The surface that the nanobody covered in the models spanned a few strand segments, a short helical turn and the neighbouring loops, with a mix of hydrophobic and charged side chains. It belonged to a JAB domain-containing protein from Candidatus Woesearchaeota. Nothing was tested at the bench, so all structures and effects on binding here were computed.

Target sequence: MLKPFSKVVLSSETAEDIAVLAAEAAPREFFSFVGGKVRDGVLRLDGLYYQQYYASEQFATVFHNLPMLNDCQATVHSHPGIARPSAADLHTFGKHGLVHFIIAKPYRIVDLRCFDKQGVPLAFSIERPLRKAY

Starting nanobody: EVQLVESGGGTVQPGGSLRLSCEVSGTTVSKAEVGWDRQAPGKQRELVATINSDGDIDYADSVKGRFAISRDKDKNTVYLEMNNLKPEDTAVYYCDVFSFSGDLTTAEYSWGQGTQVTVSS

In silico complex, binder last:
């Protein structure tokens, strides 16, 4: 079964917001849904939703039932250590989203990592959001 | 293009030692995050060890004190020294390299084909 996309693009503004919010939340774990959808084989991600919530088993269960998640095709959360998914992260990754970001201390943009639902690392680009044609 | 070639796997008895090597081309190991993952049959892929671009080293709890990661800047090679091996260390071991492009617009990740480590009595 083919993935619905071959490329992942994260807006520069969203990457900057993730870095700031993850650093401000530390030592607490930061979690957010990331807005976006696939268009022409490219998963374009822009905007953070529900960044006020704490990532946990209960939190992941609550978001599983939220009716607006179909416009949020990615997640992001922070680790104080290694930017690789835990077993618990992989369980959560399987419930919703096409890709999942982890940002690790010291929470710079270069500390972002992207993974698929199975925890396989993915390449991604950081770009300014595309302007819509008039 | 980044290419990685793992070697040094094999079969050993419990308590034995192995040294894995990963020759990297297409990027510089001293300026990237490098590491080793493993995956056993029927289990999830897990981190074993990393060295980030700042030189900070991290290990999975299950291997601390037994495994040592290092890199050789002159040979552009990453190593994993594995000591006091246990049956639960049996897995395919993957070398990996992660870096951002110089203009910080592209995150790149590469990993090799893996090398089998088998610990059996």
């Amino acid at each position: 079964m083919l993935k619905p996309f071959s490329k992942v693009v994260l807006s520069s503004e969203t990457a900057e917001d993730i870095a700031v919010l993850a650093a401000e939340a530390a030592p607490r774990e930061f979690f957010s849904f990331v807005g976006g959808k696939v268009r022409d084989g490219v998963l374009r991600l822009d905007g953070l939703y529900y960044q006020q919530y704490y990532a946990s088993e209960q939190f992941a269960t609550v978001f599983h039932n939220l009716p607006m998640l179909n416009d949020c095709q990615a997640t992001v959360h922070s680790h104080p250590g290694i930017a690789r998914p835990s077993a618990a992260d992989l369980h959560t990754f399987g419930k919703h989203g096409l890709v999942h970001f982890i940002i690790a201390k010291p929470y710079r943009i270069v500390d972002l990592r992207c993974f698929d639902k199975q925890g396989v690392p993915l390449a991604f680009s950081i770009e300014r959001p595309l302007r819509k044609a008039y | 293009e980044v290419q990685l070639v793992e070697s040094g796997g094999g079969t050993v008895q419990p308590g034995g030692s192995l040294r894995l090597s990963c020759e990297v081309s297409g990027t510089t190991v001293s300026k990237a995050e490098v590491g080793w993952d493993r995956q056993a049959p029927g289990k999830q892929r897990e981190l074993v060890a990393t060295i980030n671009s700042d030189g900070d080293i991290d290990y999975a709890d299950s291997v601390k004190g037994r495994f040592a990661i290092s890199r050789d800047k002159d040979k552009n090679t990453v190593y994993l020294e594995m000591n006091n091996l246990k049956p639960e260390d049996t897995a395919v071991y993957y070398c990996d390299v992660f870096s951002f492009s110089g203009d910080l617009t592209t995150a790149e990740y590469s990993w090799g084909q893996g090398t089998q480590v088998t610990v059996s009595s």

Residues were numbered sequentially along each chain, not by an antibody scheme. The starting nanobody, which had no reliable modelled position on the target, served as the first working design.

The first trial put histidine in place of Tyr109, in the binder's CDR3 loop, and predicted binding stayed about the same. With either ring, the nanobody failed to dock convincingly.

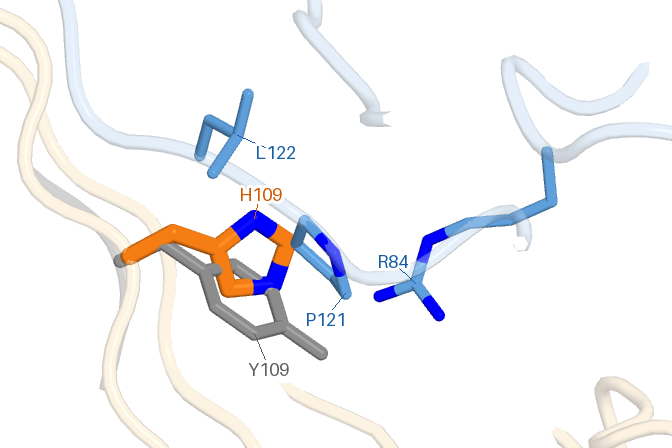
Histidine in place of Tyr109, with the old side chain gray, the new one orange, and the target's Arg84, Pro121 and Leu122 blue. These views use one predicted model apiece and draw its polar contacts as dashes; only those that persist from model to model count as bonds in the text.

Glutamine in place of Glu33, in the binder's CDR1, gave a poorer predicted binder. The mutation removed a negative charge while keeping the shape, but neither version offered dependable contacts to interpret.

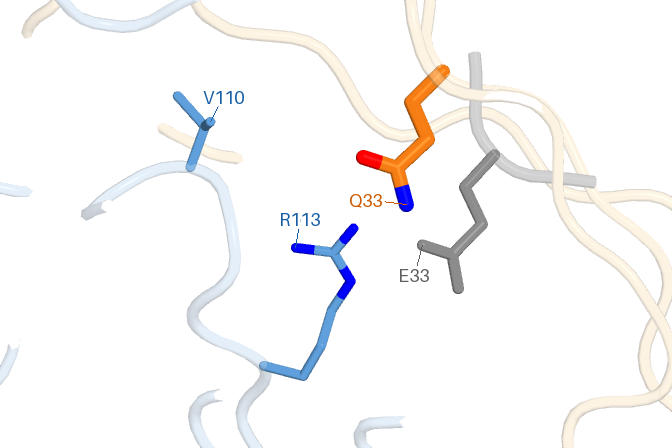
Glutamine in place of Glu33, with the target's Val110 and Arg113.

With glutamine in place of Ala107 in CDR3, the nanobody was predicted to bind worse. The side chain became longer and polar, and the binder's placement remained uncertain.

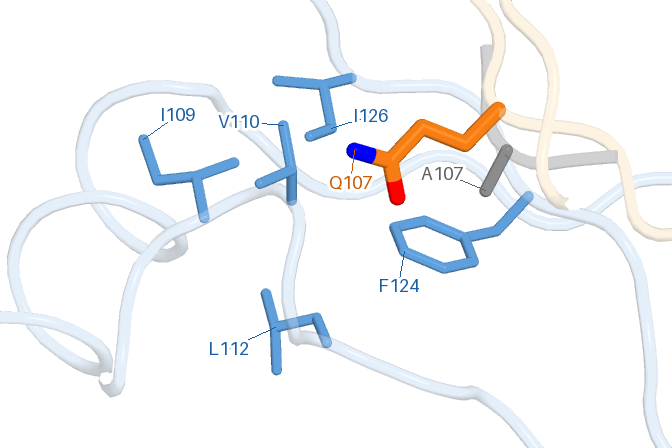
Glutamine in place of Ala107, with the target's Leu112, Phe124 and Ile126.

Tyrosine in place of the binder's Glu33 also made a poorer predicted binder. Like glutamine, it gave up the charge, though the unsettled models could not show whether that was the cause.

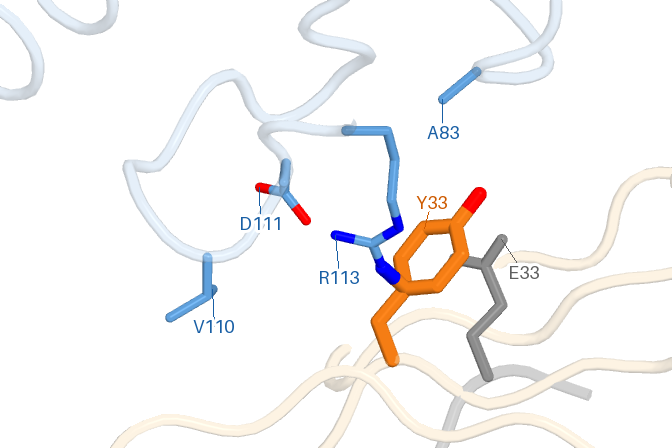
Tyrosine in place of Glu33, with the target's Val110, Asp111 and Arg113.

Glutamate in place of the binder's Tyr109 left predicted binding much as it was. Trading the ring for an acid produced no clear docking.

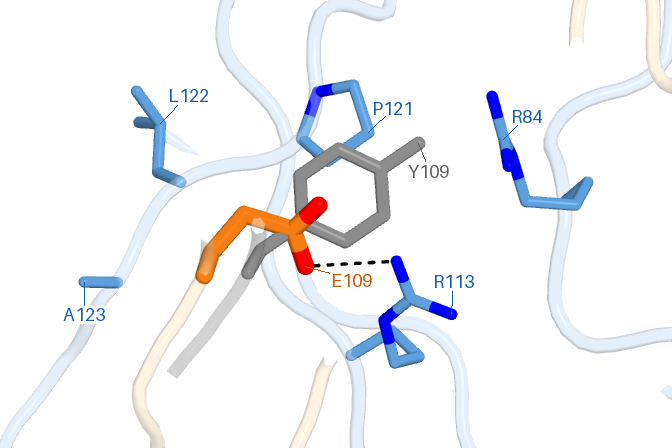
Glutamate in place of Tyr109, with the target's Arg84, Arg113 and Pro121.

Aspartate in place of the same Tyr109 was predicted to bind worse. Without trustworthy contacts, the difference between the two acids went unexplained. The starting sequence remained the working design.

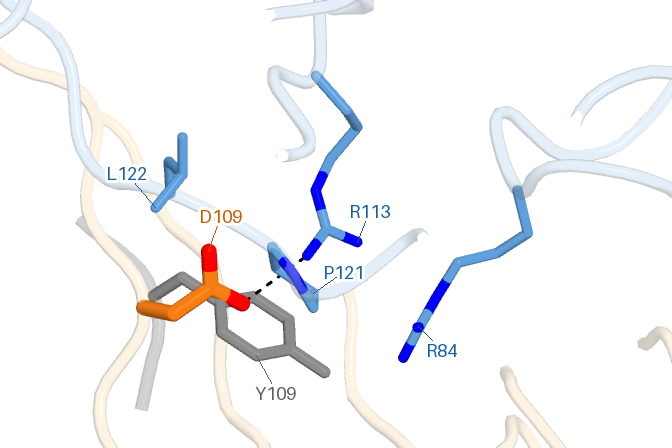
Aspartate in place of Tyr109, with the target's Arg84, Arg113 and Pro121.

Tyrosine in place of Asp54, in the binder's CDR2, produced a better predicted binder. The nanobody now took up a well-defined position, with the new tyrosine resting against the target's Pro106, Arg108 and Asp111 and hydrogen bonding to Asp111. Aromatic rings pack well on proline, and a hydroxyl can donate a hydrogen bond to a carboxylate, whereas the original aspartate might have been repelled by it. This variant became the working design.

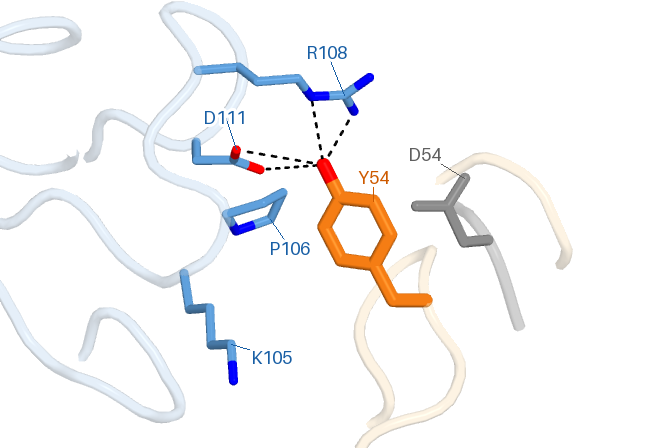
Tyrosine in place of Asp54, with the target's Pro106, Arg108 and Asp111.

Phenylalanine in place of the binder's Glu33 was predicted to bind far worse. In the working design, the glutamate formed a salt bridge with the target's Arg113; with phenylalanine, the whole docking became unreliable. All three replacements at this position had removed the negative charge and fared worse, which suggested that the charge pairing mattered.

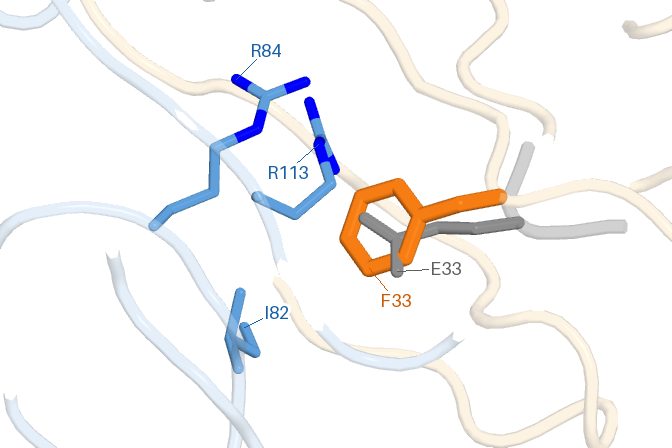
Phenylalanine in place of Glu33, with the target's Ile82, Arg84 and Arg113.

Arginine in place of Thr105, in CDR3, yielded a poorer predicted binder. The threonine's backbone had been hydrogen bonded to the backbone of the target's Ile126, and the mutant had no settled position. Arginine has the same backbone groups, so the cause may have been indirect: threonine's branched side chain favors an extended chain, which could have helped the pairing.

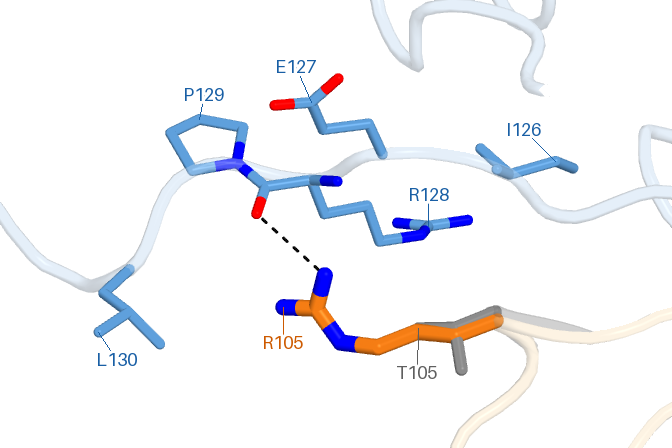
Arginine in place of Thr105, with the target's Ile126, Glu127 and Arg128.

Tryptophan in place of the binder's Tyr109 made little difference to predicted binding. Tyrosine had lain against the target's Pro121, and the larger ring reached Arg84 as well. The extra contact brought no clear benefit, and tyrosine stayed.

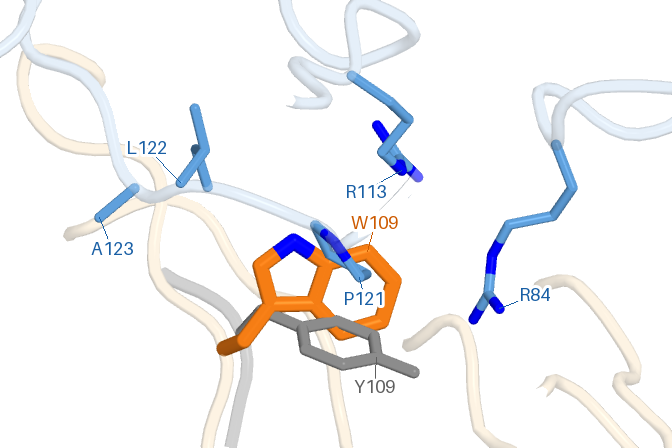
Tryptophan in place of Tyr109, with the target's Arg84, Pro121 and Leu122.

With threonine in place of the binder's Ala107, the nanobody was predicted to bind about as well as before. Alanine had nestled against the target's Phe124 and paired with it backbone to backbone. Threonine kept both interactions and added a hydrogen bond to the Phe124 backbone. Perhaps that bond merely replaced one to water, and the mutation was not carried forward.

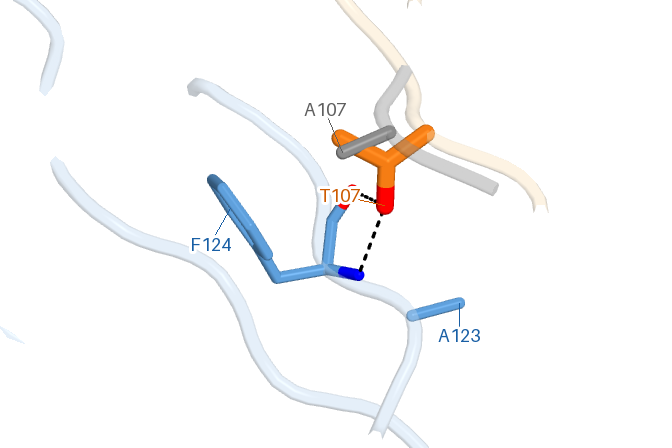
Threonine in place of Ala107, with the target's Ala123 and Phe124.

Leucine in place of the binder's Ala107 was predicted to bind worse. The pairing with the target's Phe124 gave way to an uncertain placement. Since glutamine had also done worse while threonine was tolerated, the position probably had room only for a short side chain.

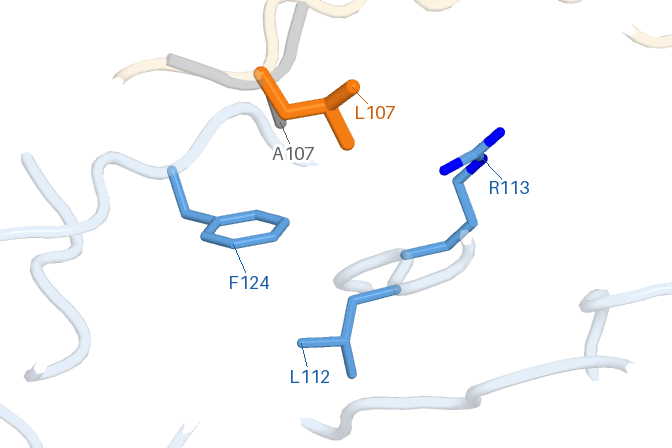
Leucine in place of Ala107, with the target's Leu112, Arg113 and Phe124.

Tyrosine in place of Asp96, at the base of CDR3, made a better predicted binder. Neither residue touched the target consistently, so contacts did not explain the gain; an effect on how the loop was supported was one possibility. Tyr96 joined Tyr54 in the working design.

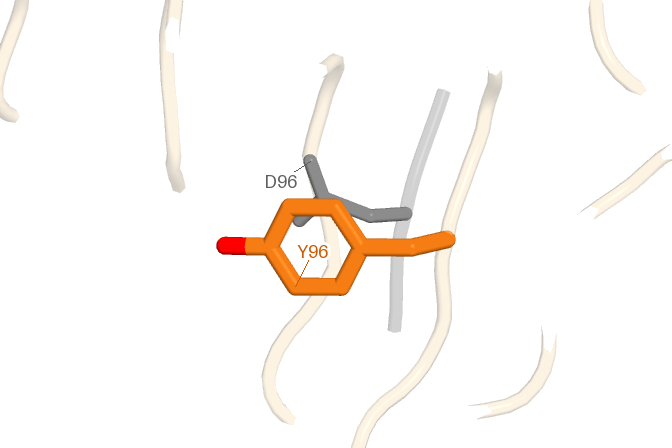
Tyrosine in place of Asp96, with no target residue close enough to be drawn.

Phenylalanine in place of the binder's Tyr54 left a much poorer predicted binder. The ring still met the target's Pro106, but lost its packing on Arg108 and Asp111 and the hydrogen bond to Asp111. A new hydrogen bond from the binder's Tyr96 to the target's Arg84 did not compensate. Only a hydroxyl had been removed, which implied that this group held the ring in place. Tyr54 stayed.

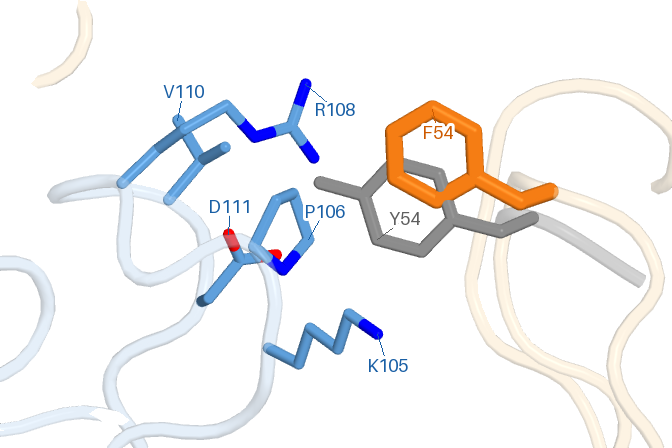
Phenylalanine in place of Tyr54, with the target's Pro106, Arg108 and Asp111.

Tryptophan in place of the binder's Tyr109, now alongside Tyr96, was predicted to bind far better. Tyrosine had been packing against the target's Arg113 and Pro121. Tryptophan kept those contacts, extended to Arg84 and Leu122, and hydrogen bonded to the Leu122 backbone. Its broad ring suits arginine and proline neighbours, and its NH can donate to a backbone carbonyl.

The same mutation had been neutral earlier, and the only sequence difference was Tyr96, which may have positioned CDR3 so that the ring could fit fully. A mutation's value can depend on the rest of the binder. Trp109 entered the working design.

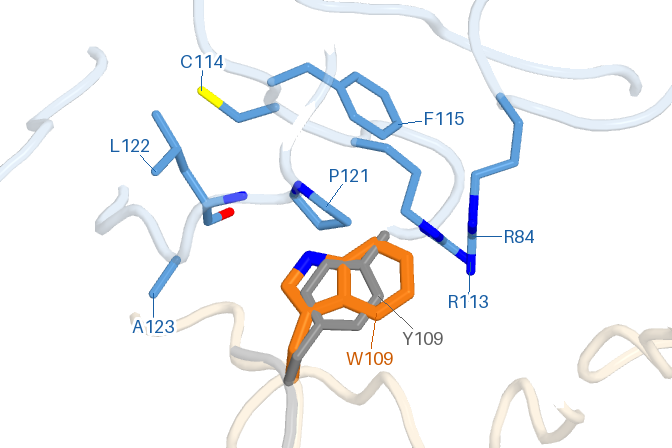
Tryptophan in place of Tyr109, with the target's Arg84, Arg113, Pro121 and Leu122.

Threonine in place of the binder's Ala107, retried in this background, left predicted binding essentially unchanged. It again preserved the contacts with the target's Phe124 and added a hydrogen bond to that residue's backbone, while the binder's Leu104 came to rest on the target's Val110. These additions brought no clear gain, and alanine was kept.

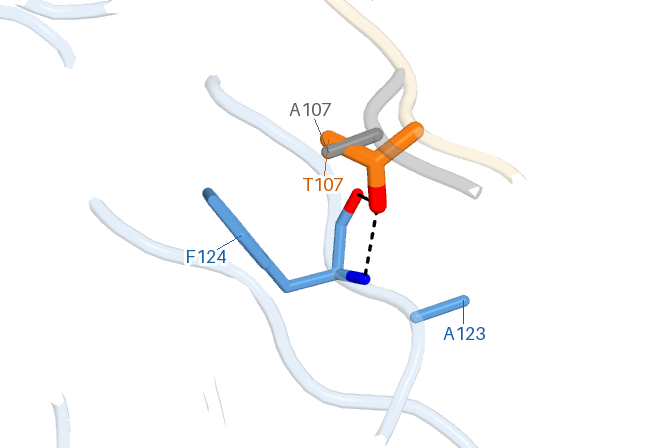
Threonine in place of Ala107, with the target's Ala123 and Phe124.

The best design overall carried tyrosine in place of Asp54, tyrosine in place of Asp96 and tryptophan in place of Tyr109. It was a far better predicted binder than the start, with a confidently modelled interface.

Final nanobody: EVQLVESGGGTVQPGGSLRLSCEVSGTTVSKAEVGWDRQAPGKQRELVATINSYGDIDYADSVKGRFAISRDKDKNTVYLEMNNLKPEDTAVYYCYVFSFSGDLTTAEWSWGQGTQVTVSS

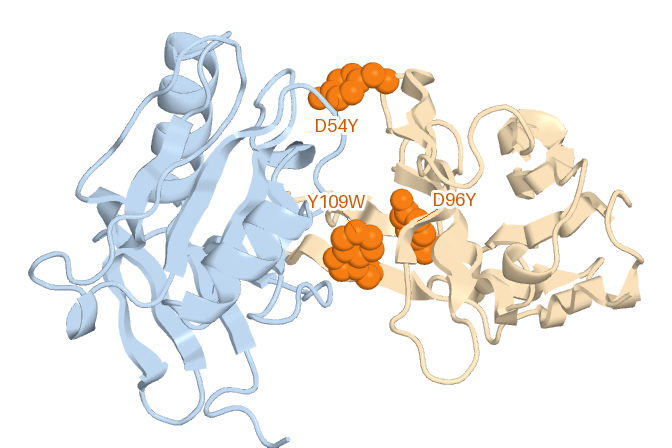
The whole final complex, with the target pale blue, the binder pale orange and the side chains that differ from the start as orange spheres.

Against this target, the predictions favored an acid at binder position 33, facing the target's Arg113, and tyrosine at 54, packing on the target's Pro106 and hydrogen bonding to Asp111. They favored tryptophan at 109, among the target's Arg84, Arg113, Pro121 and Leu122, provided tyrosine occupied binder position 96. CDR3 paired with the target's backbone at Ile126 and Phe124, and did best with threonine kept at 105 and alanine or threonine at 107.

Other modelled contacts were never varied, so their side-chain preferences remained open. The binder's Asp37 formed a salt bridge with the target's Arg84, and its Leu47, Thr50 and Asp58 gathered around the target's Ile82. Its Phe98 lay on Arg113, and its Phe100 covered the hydrophobic patch of the target's Ile109, Val110, Phe124 and Ile126.

On the binder, the predictions argued against removing the charge at 33, dropping the hydroxyl at 54, and placing arginine at 105, a longer side chain at 107 or aspartate at 109.